The binder covers an exposed strand of its target, an AsnC family transcriptional regulator from Rhizobium fredii, along with the tail that follows it and the side of a nearby helix. This surface offers backbone groups for strand pairing, hydrophobic side chains and a polar rim. The 70-residue minibinder meets it with its first helix, a loop and its second strand.

Target sequence: MKPIFVQLQCAPGRTYEVADEIYRKEIVSEMYSTSGDYDLLLKIYVEEGQDIGKFINDNIASVPGISRSLTTLTFNAF

Starting binder: SQRRRNIIAAIEVLERVLRSAPEADRPNLREAIDILRRLLRGEIEDSPEYASITVPLGNHSQRFILSPDQ

A model of the two together, with the target as the first chain:
């Protein structure tokens, strides 16, 4: 299992509704509200070799109220 | 080097994404893979701008942290 980080920009006024739907999917290890260009930061553990594109399409892109997302993949922690 | 391993890992992820990607996303995925392969081969001069690579896939981008070499 390795972590990926997903930042979500939500449509105005829809951040809590988006957070609630994602929380109910039970895919996130941690979720934080953030300031700046993005509204939410998600930490998600995925299996090695998992299709990240399909994962994002199935679980993130499907949620109404998300304007855009950025998935950051890391390969080493320091 | 760890940077080379990170570039190889990013290529593997992107190739997997490409296999199931819709047609609209395929050009950006191929471009990213090509850039990474050229970096590995020394065909592109490495620089701090390649500390990461971001692949726009519609509204849902993917960013790969490659770390500076050495």
């Amino acid at each position: 299992m390795k972590p990926i980080f997903v930042q979500l920009q939500c449509a105005p006024g829809r951040t809590y509704e988006v957070a609630d739907e994602i929380y109910r999917k039970e895919i996130v290890s941690e979720m934080y509200s953030t300031s700046g260009d993005y509204d939410l930061l998600l930490k998600i553990y995925v299996e090695e070799g998992q299709d990240i594109g399909k994962f994002i399409n199935d679980n993130i892109a499907s949620v109404p109220g998300i304007s855009r997302s950025l998935t950051t993949l890391t390969f080493n922690a320091f | 080097s760890q940077r080379r391993r990170n570039i190889i890992a990013a290529i593997e992820v992107l190739e997997r994404v490409l296999r199931s990607a819709p047609e609209a996303d395929r050009p950006n995925l191929r471009e990213a893979i090509d850039i990474l392969r050229r970096l590995l081969r020394g065909e592109i001069e490495d620089s701090p701008e390649y500390a990461s690579i971001t692949v726009p896939l519609g509204n849902h981008s993917q960013r790969f942290i490659l770390s500076p070499d050495q």

Every structure here is predicted, and every judgment of binding comes from those predictions rather than from measurement. Each variant is made from the running best, initially the starting binder. Residues belong to the binder unless identified as the target's.

The first variant combines p.Arg16Tyr and p.Ile65Arg. In the first helix, Arg16 hydrogen-bonds to the backbone of target Gly49 and rests against target Asp51. In the second strand, Ile65 lies on target Thr72 and pairs with the backbone of target Leu73. The variant ranks far worse. It cannot be placed reliably on the target, so there are no new contacts to interpret, and neither replacement can be singled out.

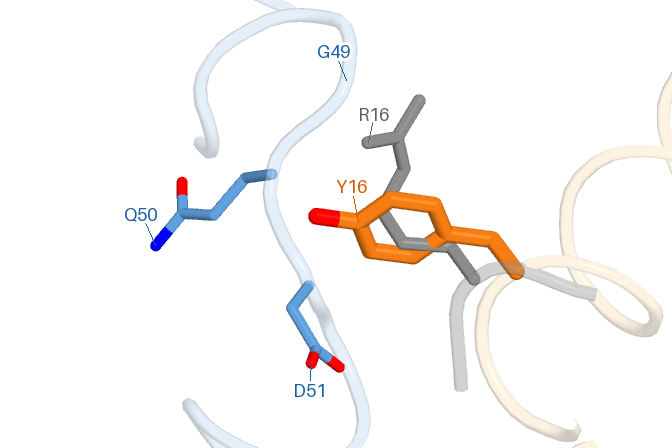
The p.Arg16Tyr replacement, with the old side chain in gray, the new one in orange, and target Gly49, Gln50 and Asp51 in blue. Throughout, dashed lines are the polar contacts of just the one model drawn; the description keeps to bonds found in a majority of the models.

Next, p.Arg16Val changes the same arginine, while p.Ser20Val changes a serine one turn along that grazes target Asp51. Predicted binding is greatly reduced. Neither valine keeps a stable contact, and Val17 leaves target Gly53, although Asn6 gains a hydrogen bond to target Asn76 and Pro68 meets target Phe78. Short, nonpolar side chains probably suit this acidic rim poorly.

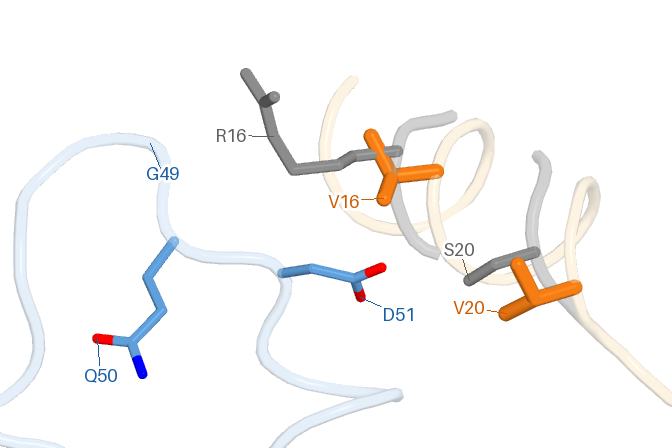
The p.Arg16Val and p.Ser20Val replacements with target Gly49, Gln50 and Asp51.

Also in the first helix, p.Arg5Ala removes an arginine with no lasting target contact, and p.Val17Thr alters the valine that sits on target Gly53. This variant ranks better and becomes the running best. Ala5 stays off the target, Thr17 only brushes target Asp51 and Gly53, and Asn59 loses its hydrogen bond to the backbone of target Ser67. Threonine is valine-sized but carries a hydroxyl, which may suit the rim, yet the contacts do not explain the gain. Both replacements carry forward.

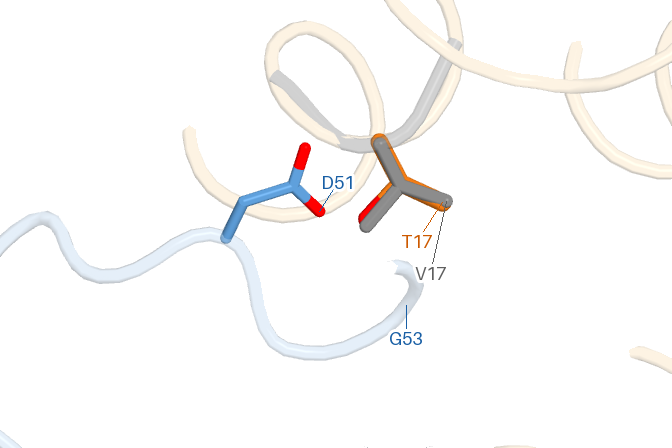
The p.Val17Thr replacement with target Asp51 and Gly53.

The following variant pairs p.Ala10Ser with p.His60Gln. Helical Ala10 touches target Phe75, while His60, in the loop, nestles among target Ile56, Ala61 and Ser69 and hydrogen-bonds to that serine. The result is expected to be a weaker binder. Ser10 still touches target Phe75, but Gln60 exchanges the histidine's contacts for a hydrogen bond to target Asn57. Val13 and Asn59 gain contacts, while Ile65 loses its backbone pairing. Losing the ring's packing is a plausible cause, though the serine may contribute.

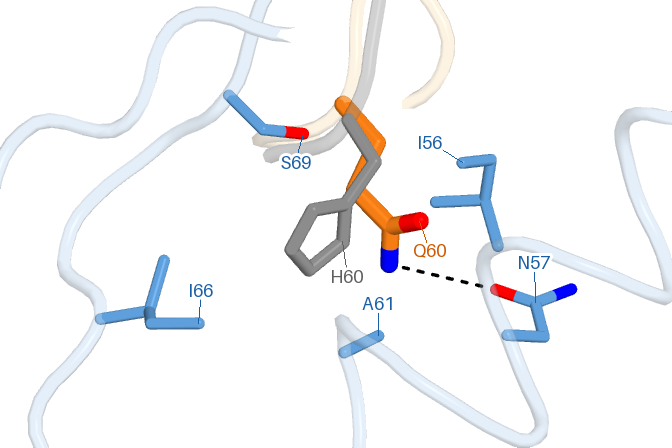
The p.His60Gln replacement with target Ile56, Asn57, Ala61 and Ser69.

In the first strand, p.Thr54Leu enlarges a residue that only skims target Leu70. Predicted binding is essentially unchanged, and the threonine stays. Leu54 makes the same marginal contact, so its extra hydrophobic surface probably goes unused. Val13 picks up target Ile52 without evident benefit.

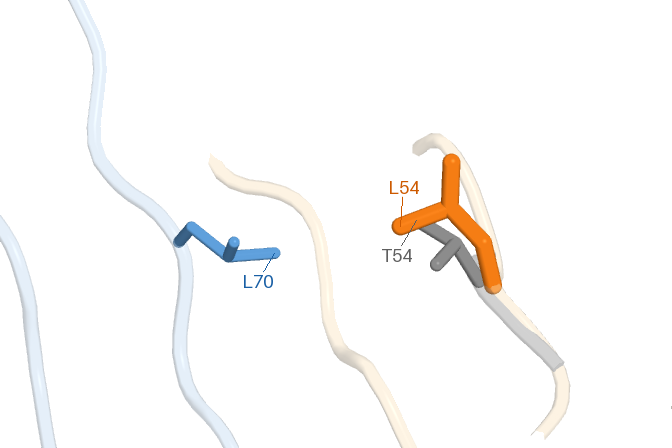
The p.Thr54Leu replacement with target Leu70.

In the second strand, p.Gln62Asn shortens a side chain that lightly touches target Ile52, Gly53, Leu70, Thr71 and Leu73. It ranks far worse than the running best. Asn62 settles against target Leu73, and His60 loses target Ile56. An amide held near the backbone may be poorly accommodated in these largely nonpolar surroundings, but the contacts hardly explain so large a drop.

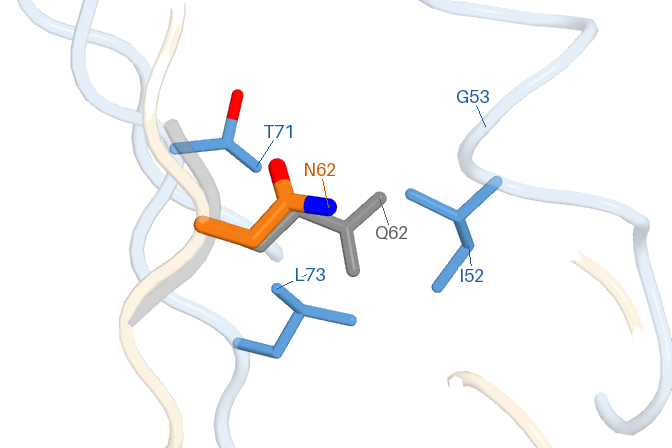
The p.Gln62Asn replacement with target Ile52, Gly53, Thr71 and Leu73.

Another variant joins p.Arg16His to p.His60Gln, changing the arginine on target Gly49 and Asp51 and the histidine on target Ile56, Ala61 and Ser69. Predicted binding is reduced. His16 hydrogen-bonds to target Asp51 but does not reach target Gly49, and Ser20 loses its own bond to that aspartate. Gln60 again turns to target Asn57, while Asn59 regains target Ser67. The new hydrogen bonds apparently do not make up for the contacts given up.

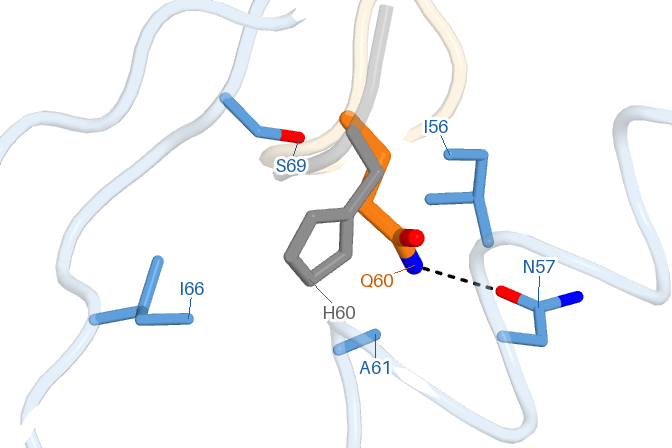
The p.His60Gln replacement with target Ile56, Asn57, Ala61, Ile66 and Ser69.

With p.Gln62Met, the glutamine loosely touching target Ile52, Leu73 and their neighbours gives way to a nonpolar side chain of similar length. Predicted binding is improved, and Met62 enters the running best. It packs against target Ile52 and Leu73, and Asn59 recovers its bond to target Ser67. His60 loses target Ile56 here too, so that loss alone is unlikely to explain the asparagine result. A flexible hydrophobic chain probably fills this space without the cost of burying an amide.

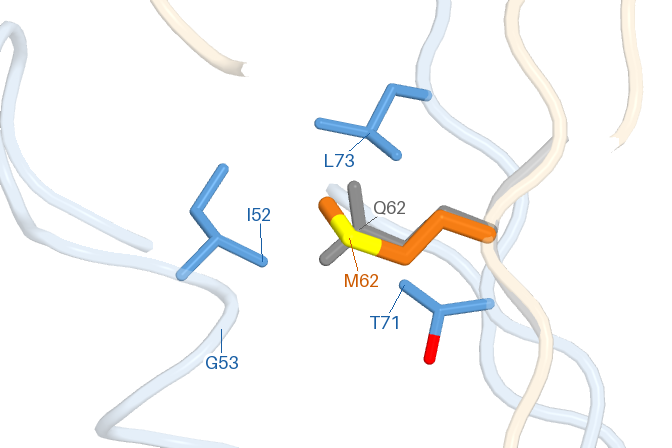
The p.Gln62Met replacement with target Ile52, Gly53, Thr71 and Leu73.

Back in the first helix, p.Gln2Arg changes a residue lying on target Asn76, and p.Thr17Gln lengthens one that brushes target Asp51 and Gly53. The pair ranks worse. Arg2 keeps the old contact, and Gln17 merely grazes target Gly53 and Lys54. Arg16 and Ser20 lose their hydrogen bonds to the rim, and Ile65 leaves target Thr74, suggesting that the longer side chains disturb the binder's seating.

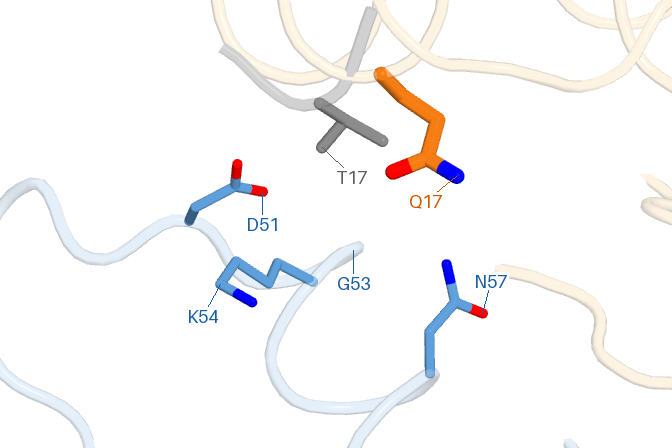
The p.Thr17Gln replacement with target Asp51, Gly53, Lys54 and Asn57.

The replacements p.Pro22Ile and p.Phe64Lys come together. Pro22 is a loop residue just within reach of target Asn57, and Phe64, on the second strand, lies against target Leu73 and Phe75. This variant is expected to be a much weaker binder. It docks differently, with Ile22 still grazing target Asn57 and Lys64 holding no stable contact. Putting a charge where an aromatic ring covered hydrophobic surface is the likelier cause, although it is not tested alone.

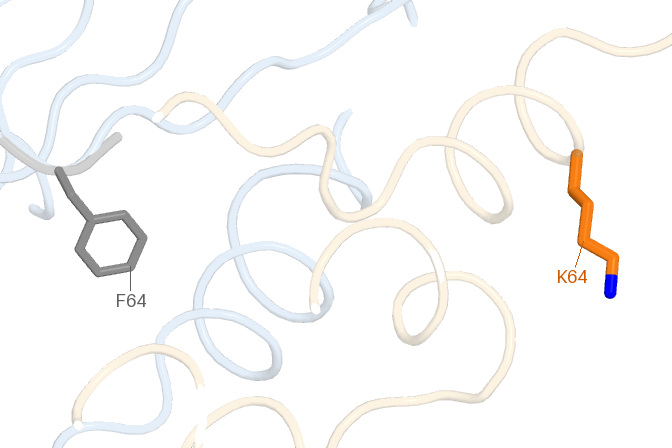
The p.Phe64Lys replacement, with the old binder laid onto the new pose and no target residue close enough to be drawn.

Next come p.Ser61Glu and p.Phe64Val. Ser61, in the loop, makes backbone hydrogen bonds with target Ser69 and Thr71, while Phe64 covers target Leu73 and Phe75. The variant ranks worse. Both new residues keep those partners, so the contacts offer no clear explanation. Valine may cover the patch less fully, or the glutamate's charge may be unwelcome.

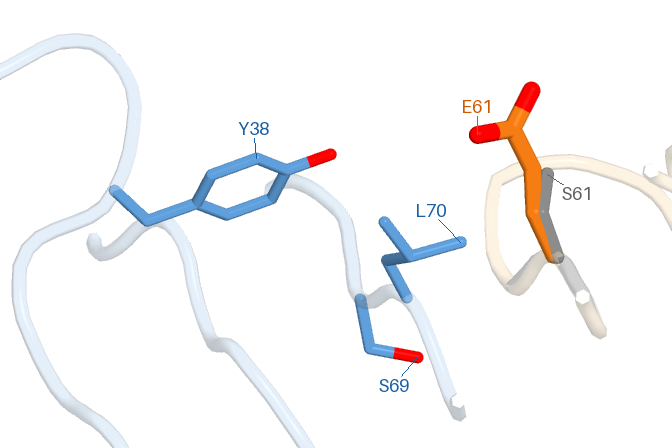
The p.Ser61Glu replacement with target Tyr38, Ser69 and Leu70.

Now p.Thr17Gln is paired with p.Arg26Lys. Thr17 lightly touches target Asp51 and Gly53, whereas Arg26, in the second helix, has no persistent target contact. Predicted binding is reduced. Lys26 also stays clear, while Gln17 packs against target Asp51 and Ile52 and hydrogen-bonds to that aspartate and the backbone of target Gly53. Added contacts need not help: fixing a flexible polar chain and stripping away its water may cost more than they return.

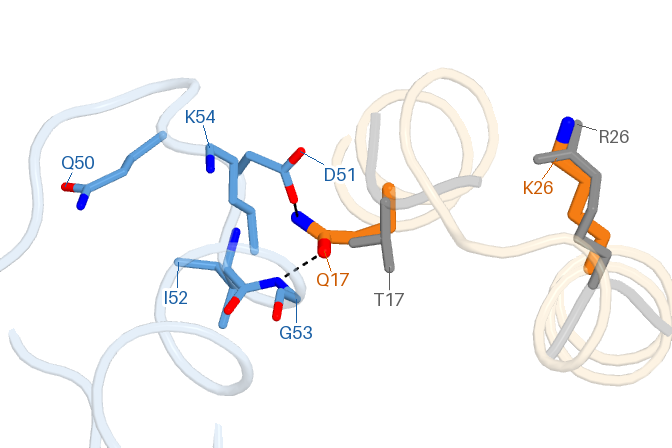
The p.Thr17Gln and p.Arg26Lys replacements with target Asp51, Ile52, Gly53 and Lys54.

The single replacement p.Met62His puts a ring where methionine contacts target Ile52 and Leu73. A weaker binder is expected. His62 keeps target Ile52 but trades target Leu73 for target Thr71. Taken with glutamine and asparagine, this suggests that the site prefers a pliable nonpolar side chain to a polar one.

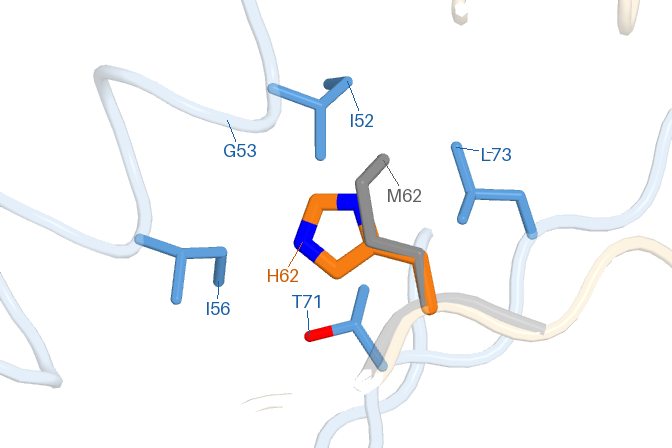
The p.Met62His replacement with target Ile52, Ile56, Thr71 and Leu73.

With p.Pro22Glu, a charge replaces the loop proline that skims target Asn57. The variant ranks about the same, and the running best keeps its proline. Glu22 has no lasting contact with the target, which fits a position that contributes little to the interface.

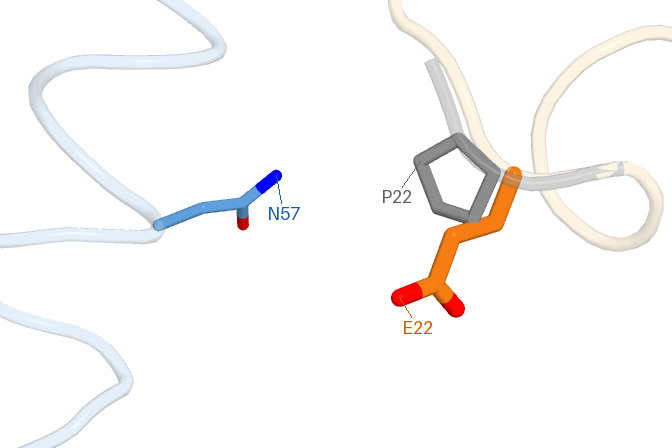
The p.Pro22Glu replacement with target Asn57.

Another pair is p.Gln2His with p.Asn59Tyr. Gln2 rests on target Asn76. In the loop, Asn59 hydrogen-bonds to the backbone of target Ser67, lies along target Arg68 and pairs with the backbone of target Ser69. Predicted binding is reduced. His2 only brushes target Asn76 and Phe78, and Tyr59 retains just the backbone pairing. The rings seem to fit these polar ends of the interface less well than the amides, though their effects cannot be separated.

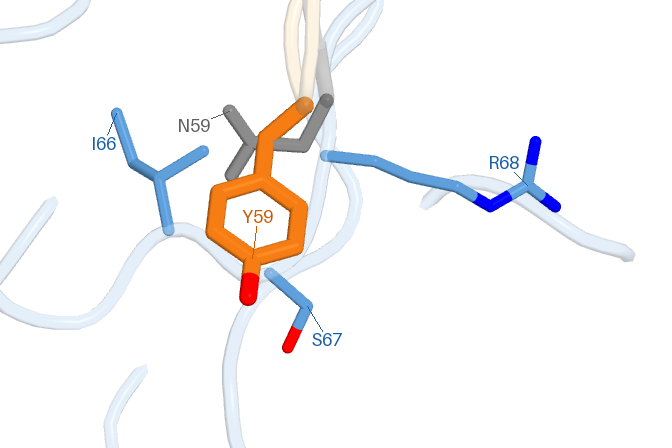
The p.Asn59Tyr replacement with target Ile66, Ser67 and Arg68.

The variant carrying p.Ser61Pro and p.Phe64Leu changes the serine paired with target Ser69 and Thr71 and the phenylalanine on target Leu73 and Phe75. It ranks better, and both replacements join the running best. Pro61, which has no backbone amide hydrogen, loses the bond to target Ser69, but keeps the one to target Thr71 and adds packing on target Leu70. Leu64 holds only target Phe75. Nearby, Asn59 loses its bond to target Ser67, and His60 no longer packs against target Ser69. Proline may stiffen the entry to the strand while leucine preserves enough hydrophobic cover, but neither can be credited alone.

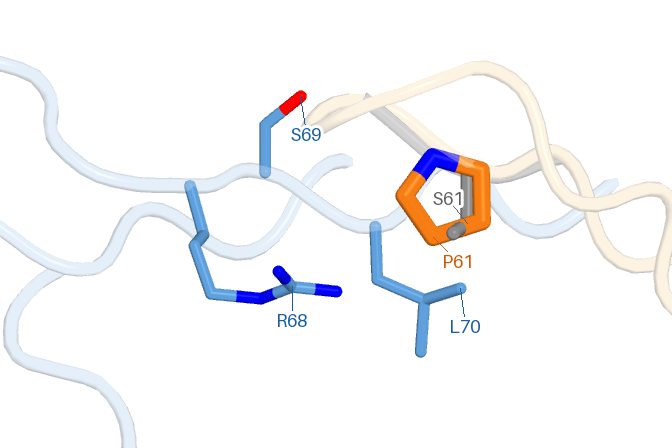
The p.Ser61Pro replacement with target Arg68, Ser69 and Leu70.

In the same loop, p.Gly58Arg adds a long side chain where glycine makes no stable target contact. The variant ranks worse. Arg58 finds no partner on the target either, so contacts do not account for the result. The loop may need the backbone freedom of glycine.

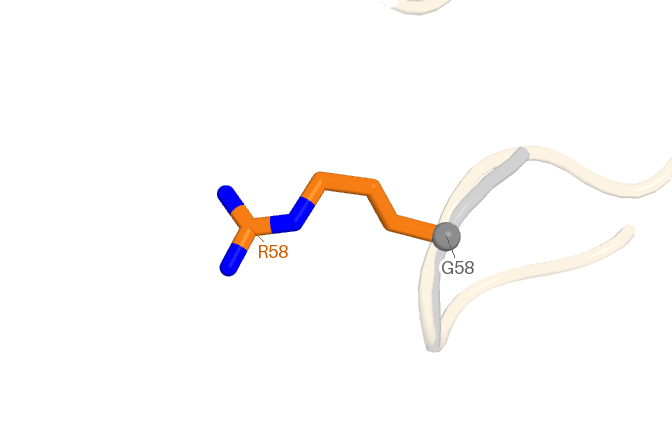
The p.Gly58Arg replacement, with no target residue close enough to be drawn.

The best design overall carries p.Arg5Ala, p.Val17Thr, p.Ser61Pro, p.Gln62Met and p.Phe64Leu. It ranks far better than the starting binder, and its interface is predicted with confidence.

Final binder: SQRRANIIAAIEVLERTLRSAPEADRPNLREAIDILRRLLRGEIEDSPEYASITVPLGNHPMRLILSPDQ

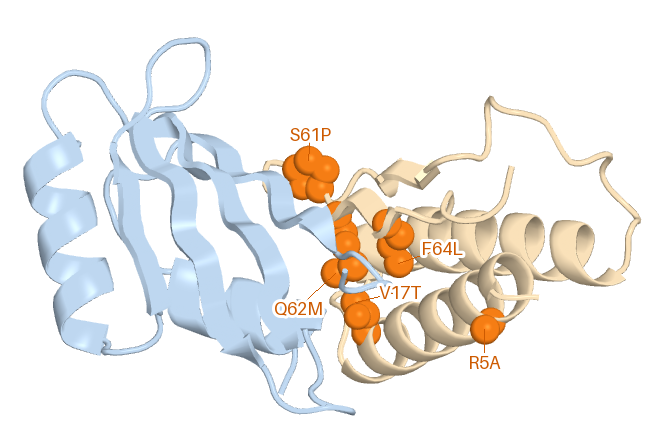
The whole final complex, with the target in pale blue, the binder in pale orange and the side chains that differ from the start as orange spheres.

The predictions favor a binder that pairs its backbone with target Ser69, Thr71 and Leu73, here through Asn59, Pro61, Arg63 and Ile65, and covers the hydrophobic surface alongside. The clearest preference is for a flexible nonpolar side chain at position 62, where methionine meets target Leu73. Proline at 61 and leucine at 64 are favored as a pair, covering target Leu70 and Phe75. From the helix, Asn6, Ala9 and Ala10 also lie on target Phe75, and Val13 on target Leu73.

Around this core, with evidence mostly from paired replacements, the predictions favor polar residues of the appropriate reach: Arg16 and Ser20 at target Gly49 and Asp51, a compact Thr17 over target Gly53, His60 at target Ala61 and Ser69, and amides at positions 2 and 59. They argue against polar residues at 62 and arginine in place of Gly58 and, less directly, against lysine or valine at 64, glutamine at 17 or 60, and giving up Arg16.